Engineer: An arginine on a helix of our target, Streptococcus citrate lyase holo-[acyl-carrier protein] synthase, reaches across to hydrogen-bond with the backbone of a 72-residue minibinder.

The target sequence is: MSKTSIFNGPTVSLEDMLQAREGRSFRQKSLMEKYPHTSLLCATMNIPGPVKTSEKLGQAFTIIIDMVKKTLADHILFDKTISPKTGWEYYMVSTLPAVEFKKRLIAIEESSDLGRLMDLDVLEKVETGLLNPISRTDLGKEPRKCFICSEVAKECGRSRKHSVEQMQEVISQMIDGALDRCPD

The starting binder is: MFTIEELAKKGYSYKEILIDRFLPDDTEEGMKQAKYFLGIPPDYESVKEFREFLENITEEELEDIVFNPDPN

Structure prediction before any mutation:
Amino acid sequence: MSKTSIFNGPTVSLEDMLQAREGRSFRQKSLMEKYPHTSLLCATMNIPGPVKTSEKLGQAFTIIIDMVKKTLADHILFDKTISPKTGWEYYMVSTLPAVEFKKRLIAIEESSDLGRLMDLDVLEKVETGLLNPISRTDLGKEPRKCFICSEVAKECGRSRKHSVEQMQEVISQMIDGALDRCPD
Amino acid sequence: MFTIEELAKKGYSYKEILIDRFLPDDTEEGMKQAKYFLGIPPDYESVKEFREFLENITEEELEDIVFNPDPN
């Protein structure tokens, strides 16, 4: 399998990934208990394959998170970035109502190729005590499009129309193009 | 409550762990949260269908879902 300068970091195991999802769930619950009546951003990159981190993946993540912080600066109660081998994670507790928060984050996702690689997920606590993720369709918006074929991304990914390697190559081009435009 | 690492060390398969830990409440909110957490398609309409899905996937399919989740 071809390794690009983007996907040249360590591989992670299935156990690593399941532990990461468990850890995110615990952090989400903990933050929402500490900050009642707020909205939570849990930001990750939606990257295929077992390589979830690298120098350039981290740079791409940082560019978008810096944009998020700048755009929402007046509404931050708490934020934190962690960088486990399973992928960078960014958390923001916000004073914005969840629907407004998600709308602004969708705009960031749609603003650039790097934004398209992000899952800027918004959660809120409902009356039952569960955490409700706000989706694009909850807001009457179109679902995400595949960056290779322009079909609905969930349907395209679900049919496995594009290999992991093909997707990684396209993502590498998107990131390299964006990083050339945004030198350190 | 045992972590995923502790359950794996006790000999449970990852499929068993997922069913034990992440099978949702039989409510719209529970299903939505479980699908978000696992990053799998939203087209399962009931806990029974979701359980059957988890029970019947192969290890390769599980790895595929976990490493290649749907975007939210």

Analyst: That is target R21, next to a nonpolar patch of L14, M17 and L18. Every structure and outcome here is computed, and no affinity is measured. Each variant is built on and compared with the incumbent, the best design so far.

Engineer: What does D70->Y in the binder do to binding?

Analyst: Nothing notable; predicted binding holds steady. In the binder's tail, tyrosine keeps aspartate's contact with target K154 and adds G157, but some nearby packing against target P48 and G49 disappears. The start remains the incumbent.

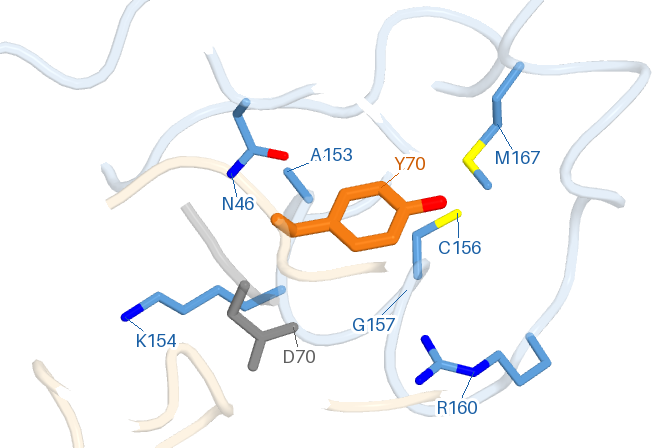
D70->Y near target K154 and G157, with the old side chain gray, the new one orange and target residues blue. Throughout, dashed lines are the polar contacts of just the one model drawn; the discussion ignores those that don't recur across predictions.

Engineer: Judge the Y14->K/F37->D/N68->S variant: does binding drop?

Analyst: No, it is predicted to hold steady. Lysine in helix 2 loses tyrosine's contact with target L18 but forms a salt bridge with E15. Aspartate in helix 3 trades phenylalanine's contacts with target R21 and E22 for a hydrogen bond to S25, while serine largely lets go of the target's P48 loop. The new polar contacts may offset the losses.

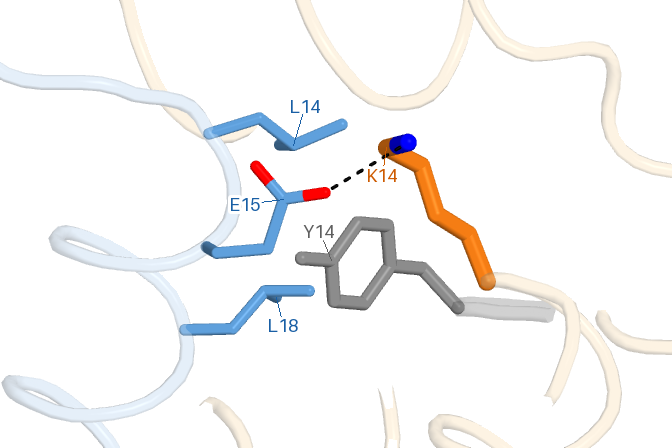
Y14->K beside target L14, E15 and L18.

Engineer: So if I introduce E5->A, does binding go down?

Analyst: No, modelled binding stays level. This helix 1 replacement removes a negative charge near target E15, but also a hydrogen bond to Q19, and the effects plausibly cancel.

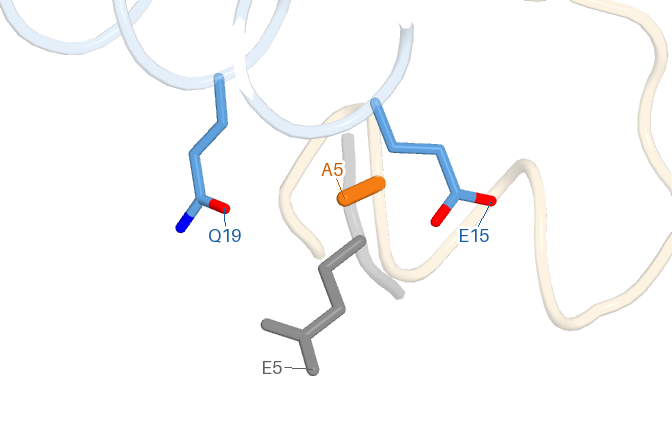
E5->A beside target E15 and Q19.

Engineer: Does M1->Y show enhanced affinity over the incumbent?

Analyst: No, predicted affinity is comparable. The terminal methionine has no lasting contact, and tyrosine hydrogen-bonds to target E22. A bond from a potentially mobile chain end may be worth little.

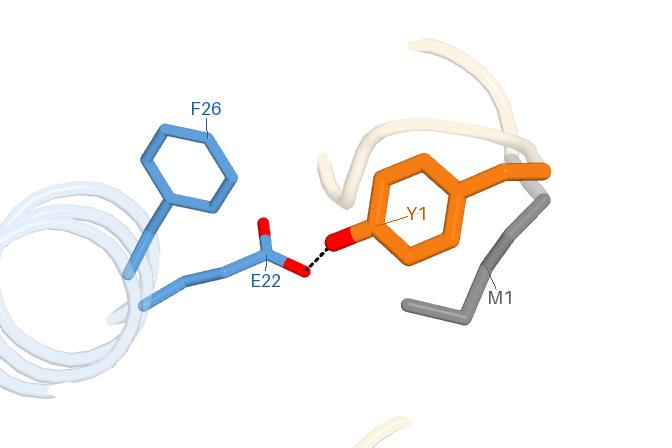
M1->Y near target E22 and F26.

Engineer: Estimate whether I4->L/Y14->E/N68->Y improves, impairs or maintains binding.

Analyst: It is predicted to impair it. Leucine keeps target E22 but loses isoleucine's packing against L18 and Q19. Glutamate gives up target L14 and L18 and sits against the similarly charged E15. The new tyrosine leaves the target's P48 loop for the region around R160 and M167. Uncovering the nonpolar patch could be costly, though no replacement is isolated.

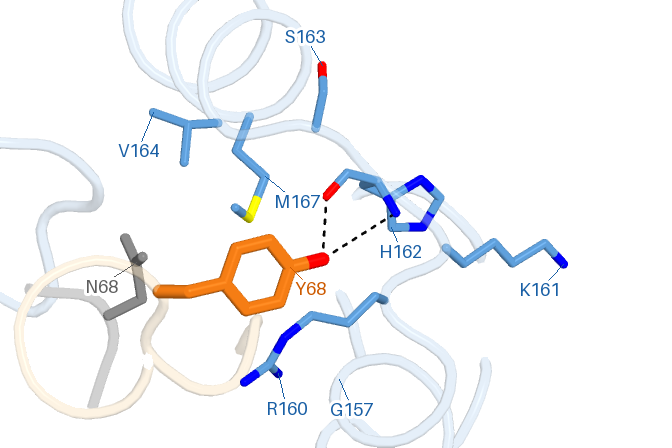
N68->Y among target G157, R160, H162, V164 and M167.

Engineer: What is the expected affinity change for E29->L/Q33->I/N72->D?

Analyst: None to speak of. Leucine and isoleucine in helix 3 settle against target L130, which their polar predecessors only graze. At the binder's end, aspartate loses asparagine's hydrogen bonds to target D119 and D121 and puts like charges together, perhaps cancelling the gain in packing.

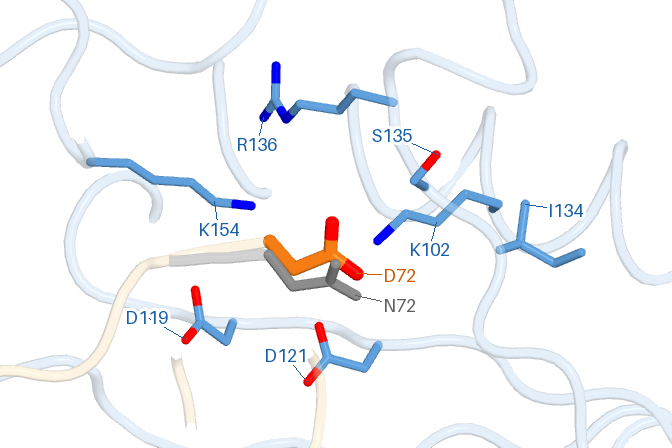
N72->D near target D119, D121 and R136.

Engineer: What does D43->Y/F67->Q/N68->Y do to binding?

Analyst: It weakens predicted binding. Binder position 43 exchanges its salt bridge with target R158 for a hydrogen bond. Glutamine at the end of helix 5 makes new backbone contacts but lacks phenylalanine's packing against target V12, S13, L14 and M17. Binder Y68 again abandons target P48. Any of these could contribute.

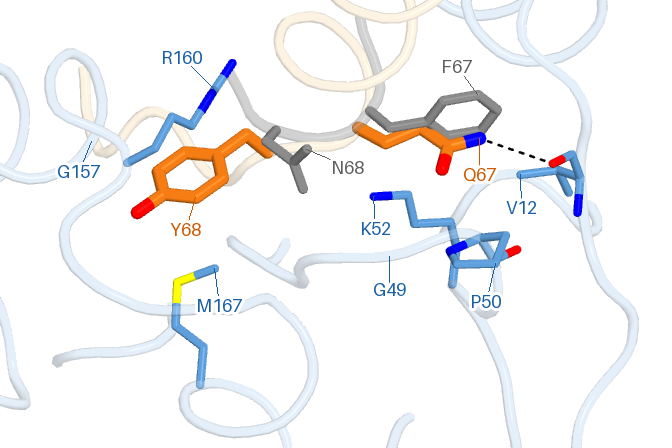
F67->Q/N68->Y with target V12, G49, P50, R160 and M167.

Engineer: Judge D43->E: does binding drop?

Analyst: No, it holds steady in the prediction. The longer loop residue retains the salt bridge to target R158, suggesting that exact reach matters little here.

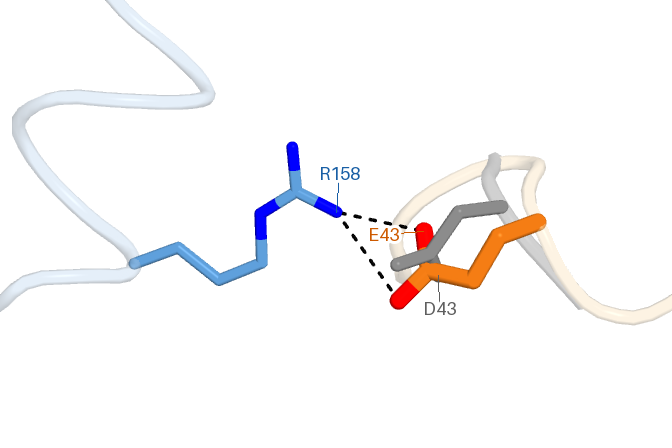
D43->E beside target R158.

Engineer: If I introduce E5->D/Y36->F/L38->R, does binding go down?

Analyst: Yes, predicted binding drops, so the start is still the incumbent. Aspartate keeps a negative charge near target E15. Without its hydroxyl, binder residue 36 still lies against target L123 and P133 but loses hydrogen bonds to Q28 and D121. Arginine keeps leucine's backbone bond to target R21 and pairs with D121, yet approaches the positive R24. Binder K32 also loses its salt bridge to target D138. Lost polar bonds and repulsion are both plausible causes.

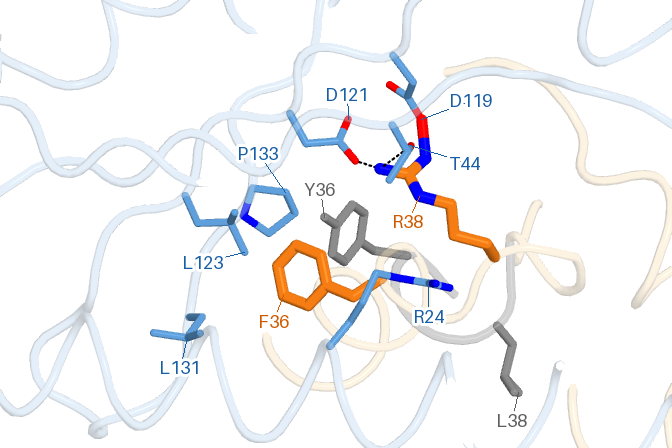
Y36->F/L38->R with target R24, D121, L123 and P133.

Engineer: Does E5->A/P42->Y/D70->E show enhanced affinity over the incumbent?

Analyst: Yes, predicted affinity is greatly enhanced, and this becomes the incumbent. Tyrosine rests against target R158, where the loop proline had no stable contact; aromatic rings suit arginine's flat, charged end. Glutamate keeps the contact with target K154 and adds a hydrogen bond to its backbone. Alanine touches target Q19 and removes the charge near E15. Since E5->A alone is neutral, the gain probably involves the other replacements, whose shares are unknown.

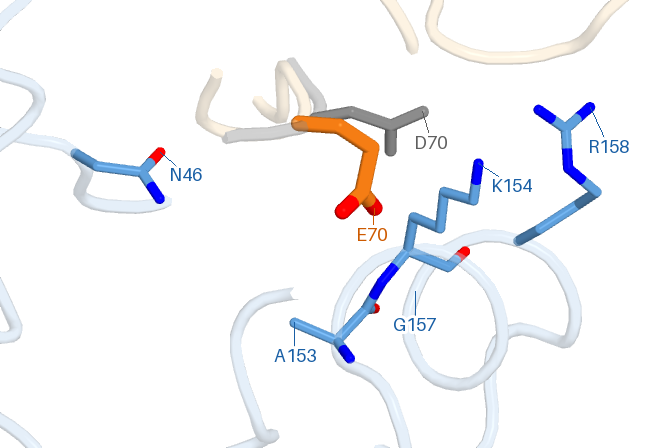
D70->E near target A153, K154 and R158.

Engineer: Estimate whether F37->I/L38->A/P41->D improves, impairs or maintains binding.

Analyst: It likely impairs it, by the prediction. Isoleucine preserves phenylalanine's contacts with target R21 and E22 and adds L18, and aspartate turns proline's packing against target K154 into a salt bridge. With alanine, however, the backbone bond from position 38 to target R21 is gone. That loss may outweigh the gains, although the replacements cannot be separated.

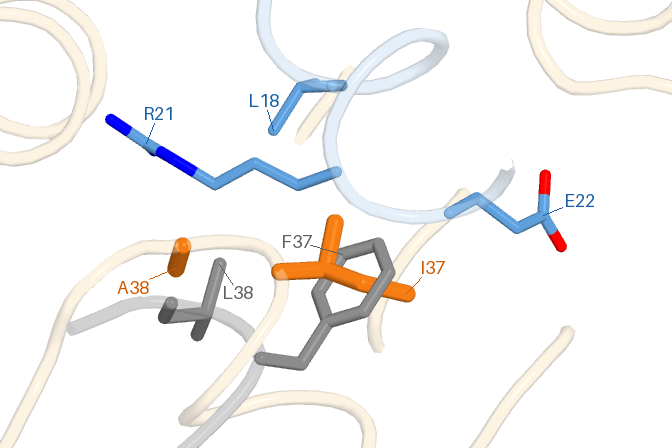
F37->I/L38->A beside target L18, R21 and E22.

Engineer: What is the expected affinity change for P41->S?

Analyst: An increase, and the replacement is carried into the incumbent. Serine touches target K154 just as proline does, so its own contacts don't explain the gain. Elsewhere, binder D43 gains a salt bridge to target K154 and binder K32 engages target N132 and P133, while the tail loses some contacts. A more flexible loop may let its neighbours settle better.

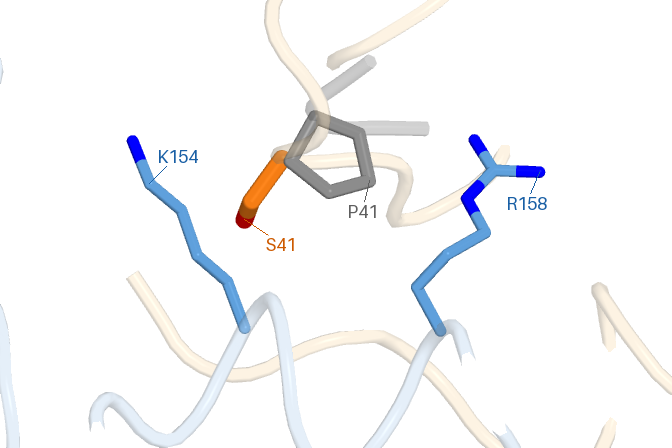
P41->S near target K154 and R158.

Engineer: What does Q33->F/F53->G/F67->I do to binding?

Analyst: Nothing notable in the prediction, so the incumbent stays. Binder position 33 trades a hydrogen bond to the backbone of target L131 for packing against S25 and L131. Binder F53, in helix 4, only brushes target R158, so glycine forfeits little contact. Isoleucine at 67 loses target V12, S13 and M17 but keeps G49, P50 and the backbone bond to K52, which may suffice in this combination.

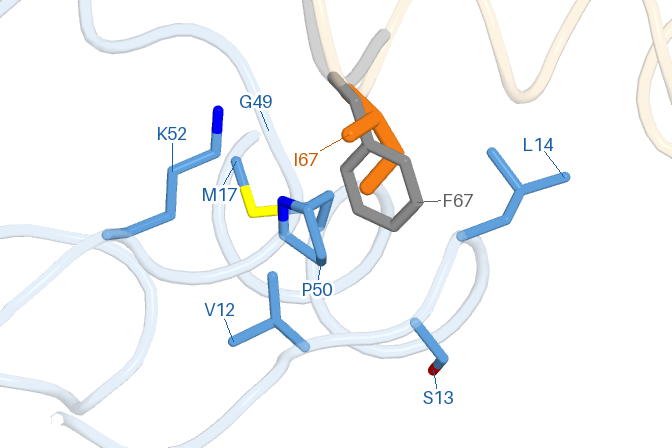
F67->I with target V12, M17, G49, P50 and K52.

Engineer: Judge L38->I/G39->A/F67->E: does binding drop?

Analyst: Yes, predicted binding drops sharply. The variant cannot be placed reliably on the target, so its contacts are unknown. In the incumbent, binder L38 bonds through its backbone to target R21, binder G39 lies close by, and binder F67 covers a largely nonpolar surface. A charge on that surface could be costly, and isoleucine or alanine might strain the backbone facing the arginine.

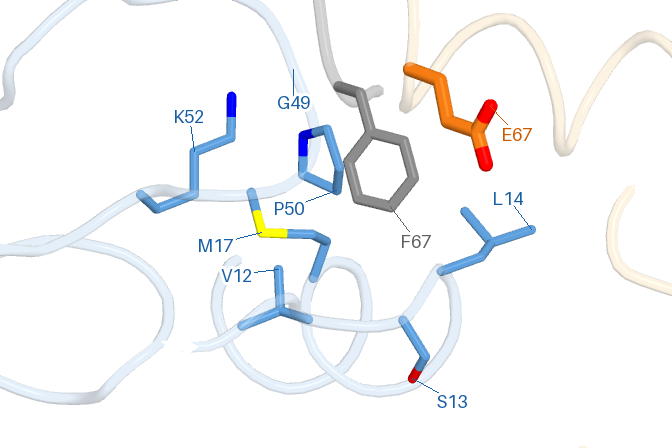
F67->E laid onto the incumbent's pose, with target V12, M17, P50 and K52.

Engineer: So if I introduce D64->S, does binding go down?

Analyst: No, computed binding holds steady. This helix 5 position swaps a salt bridge with target R160 for a hydrogen bond, so a neutral polar partner seems sufficient. The incumbent keeps D64.

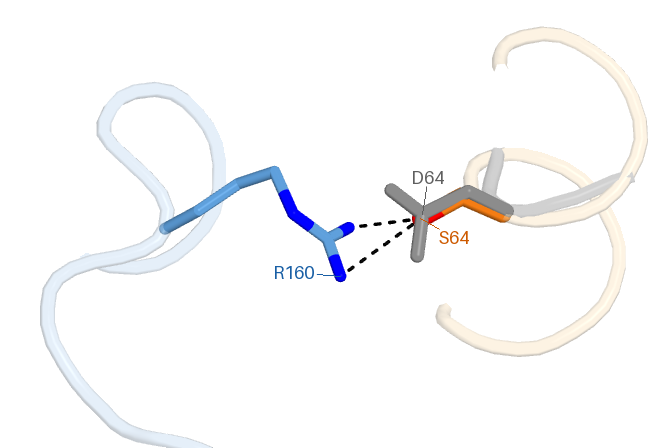
D64->S beside target R160.

Engineer: Which design ranks highest overall?

Analyst: The one carrying E5->A/P41->S/P42->Y/D70->E. It is predicted to bind far better than the start, with a confidently modelled interface.

Its sequence is: MFTIAELAKKGYSYKEILIDRFLPDDTEEGMKQAKYFLGISYDYESVKEFREFLENITEEELEDIVFNPEPN

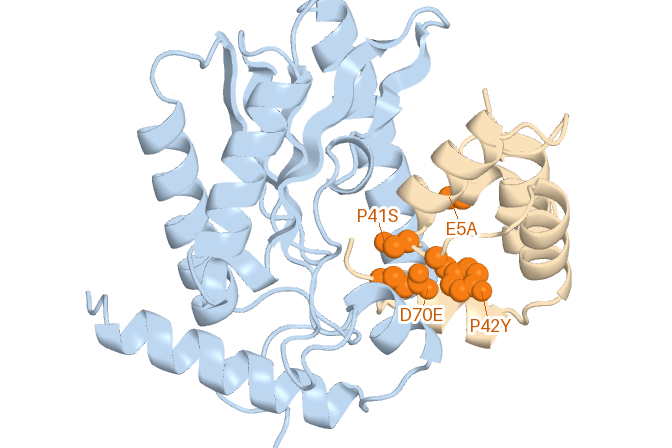
The final complex, with the target pale blue, the binder pale orange and side chains differing from the start as orange spheres.

Engineer: What does this target want from a binder?

Analyst: The predictions favor a binder that offers backbone at positions 37, 38 and 66 to target R21, and covers the neighbouring nonpolar patch with side chains like I4, Y14, V66 and F67. Binder Y36 supplies a hydroxyl for target D121 and a ring for L123 and P133, while binder N68 holds the target's P48 loop.

Along the target's basic stretch of K154, R158 and R160, the favored binder has serine at 41, an aromatic ring at 42, acids at 43 and 70, and a polar residue at 64. In the final model, binder D43 pairs with target K154 and binder E70 with target R158.

The predictions disfavor variants with glutamine or glutamate at binder position 67, tyrosine at 68, phenylalanine at 36 or a replacement for L38, though each warning rests on combined replacements. An added contact alone, as with tyrosine at 1 or 70, need not improve predicted binding.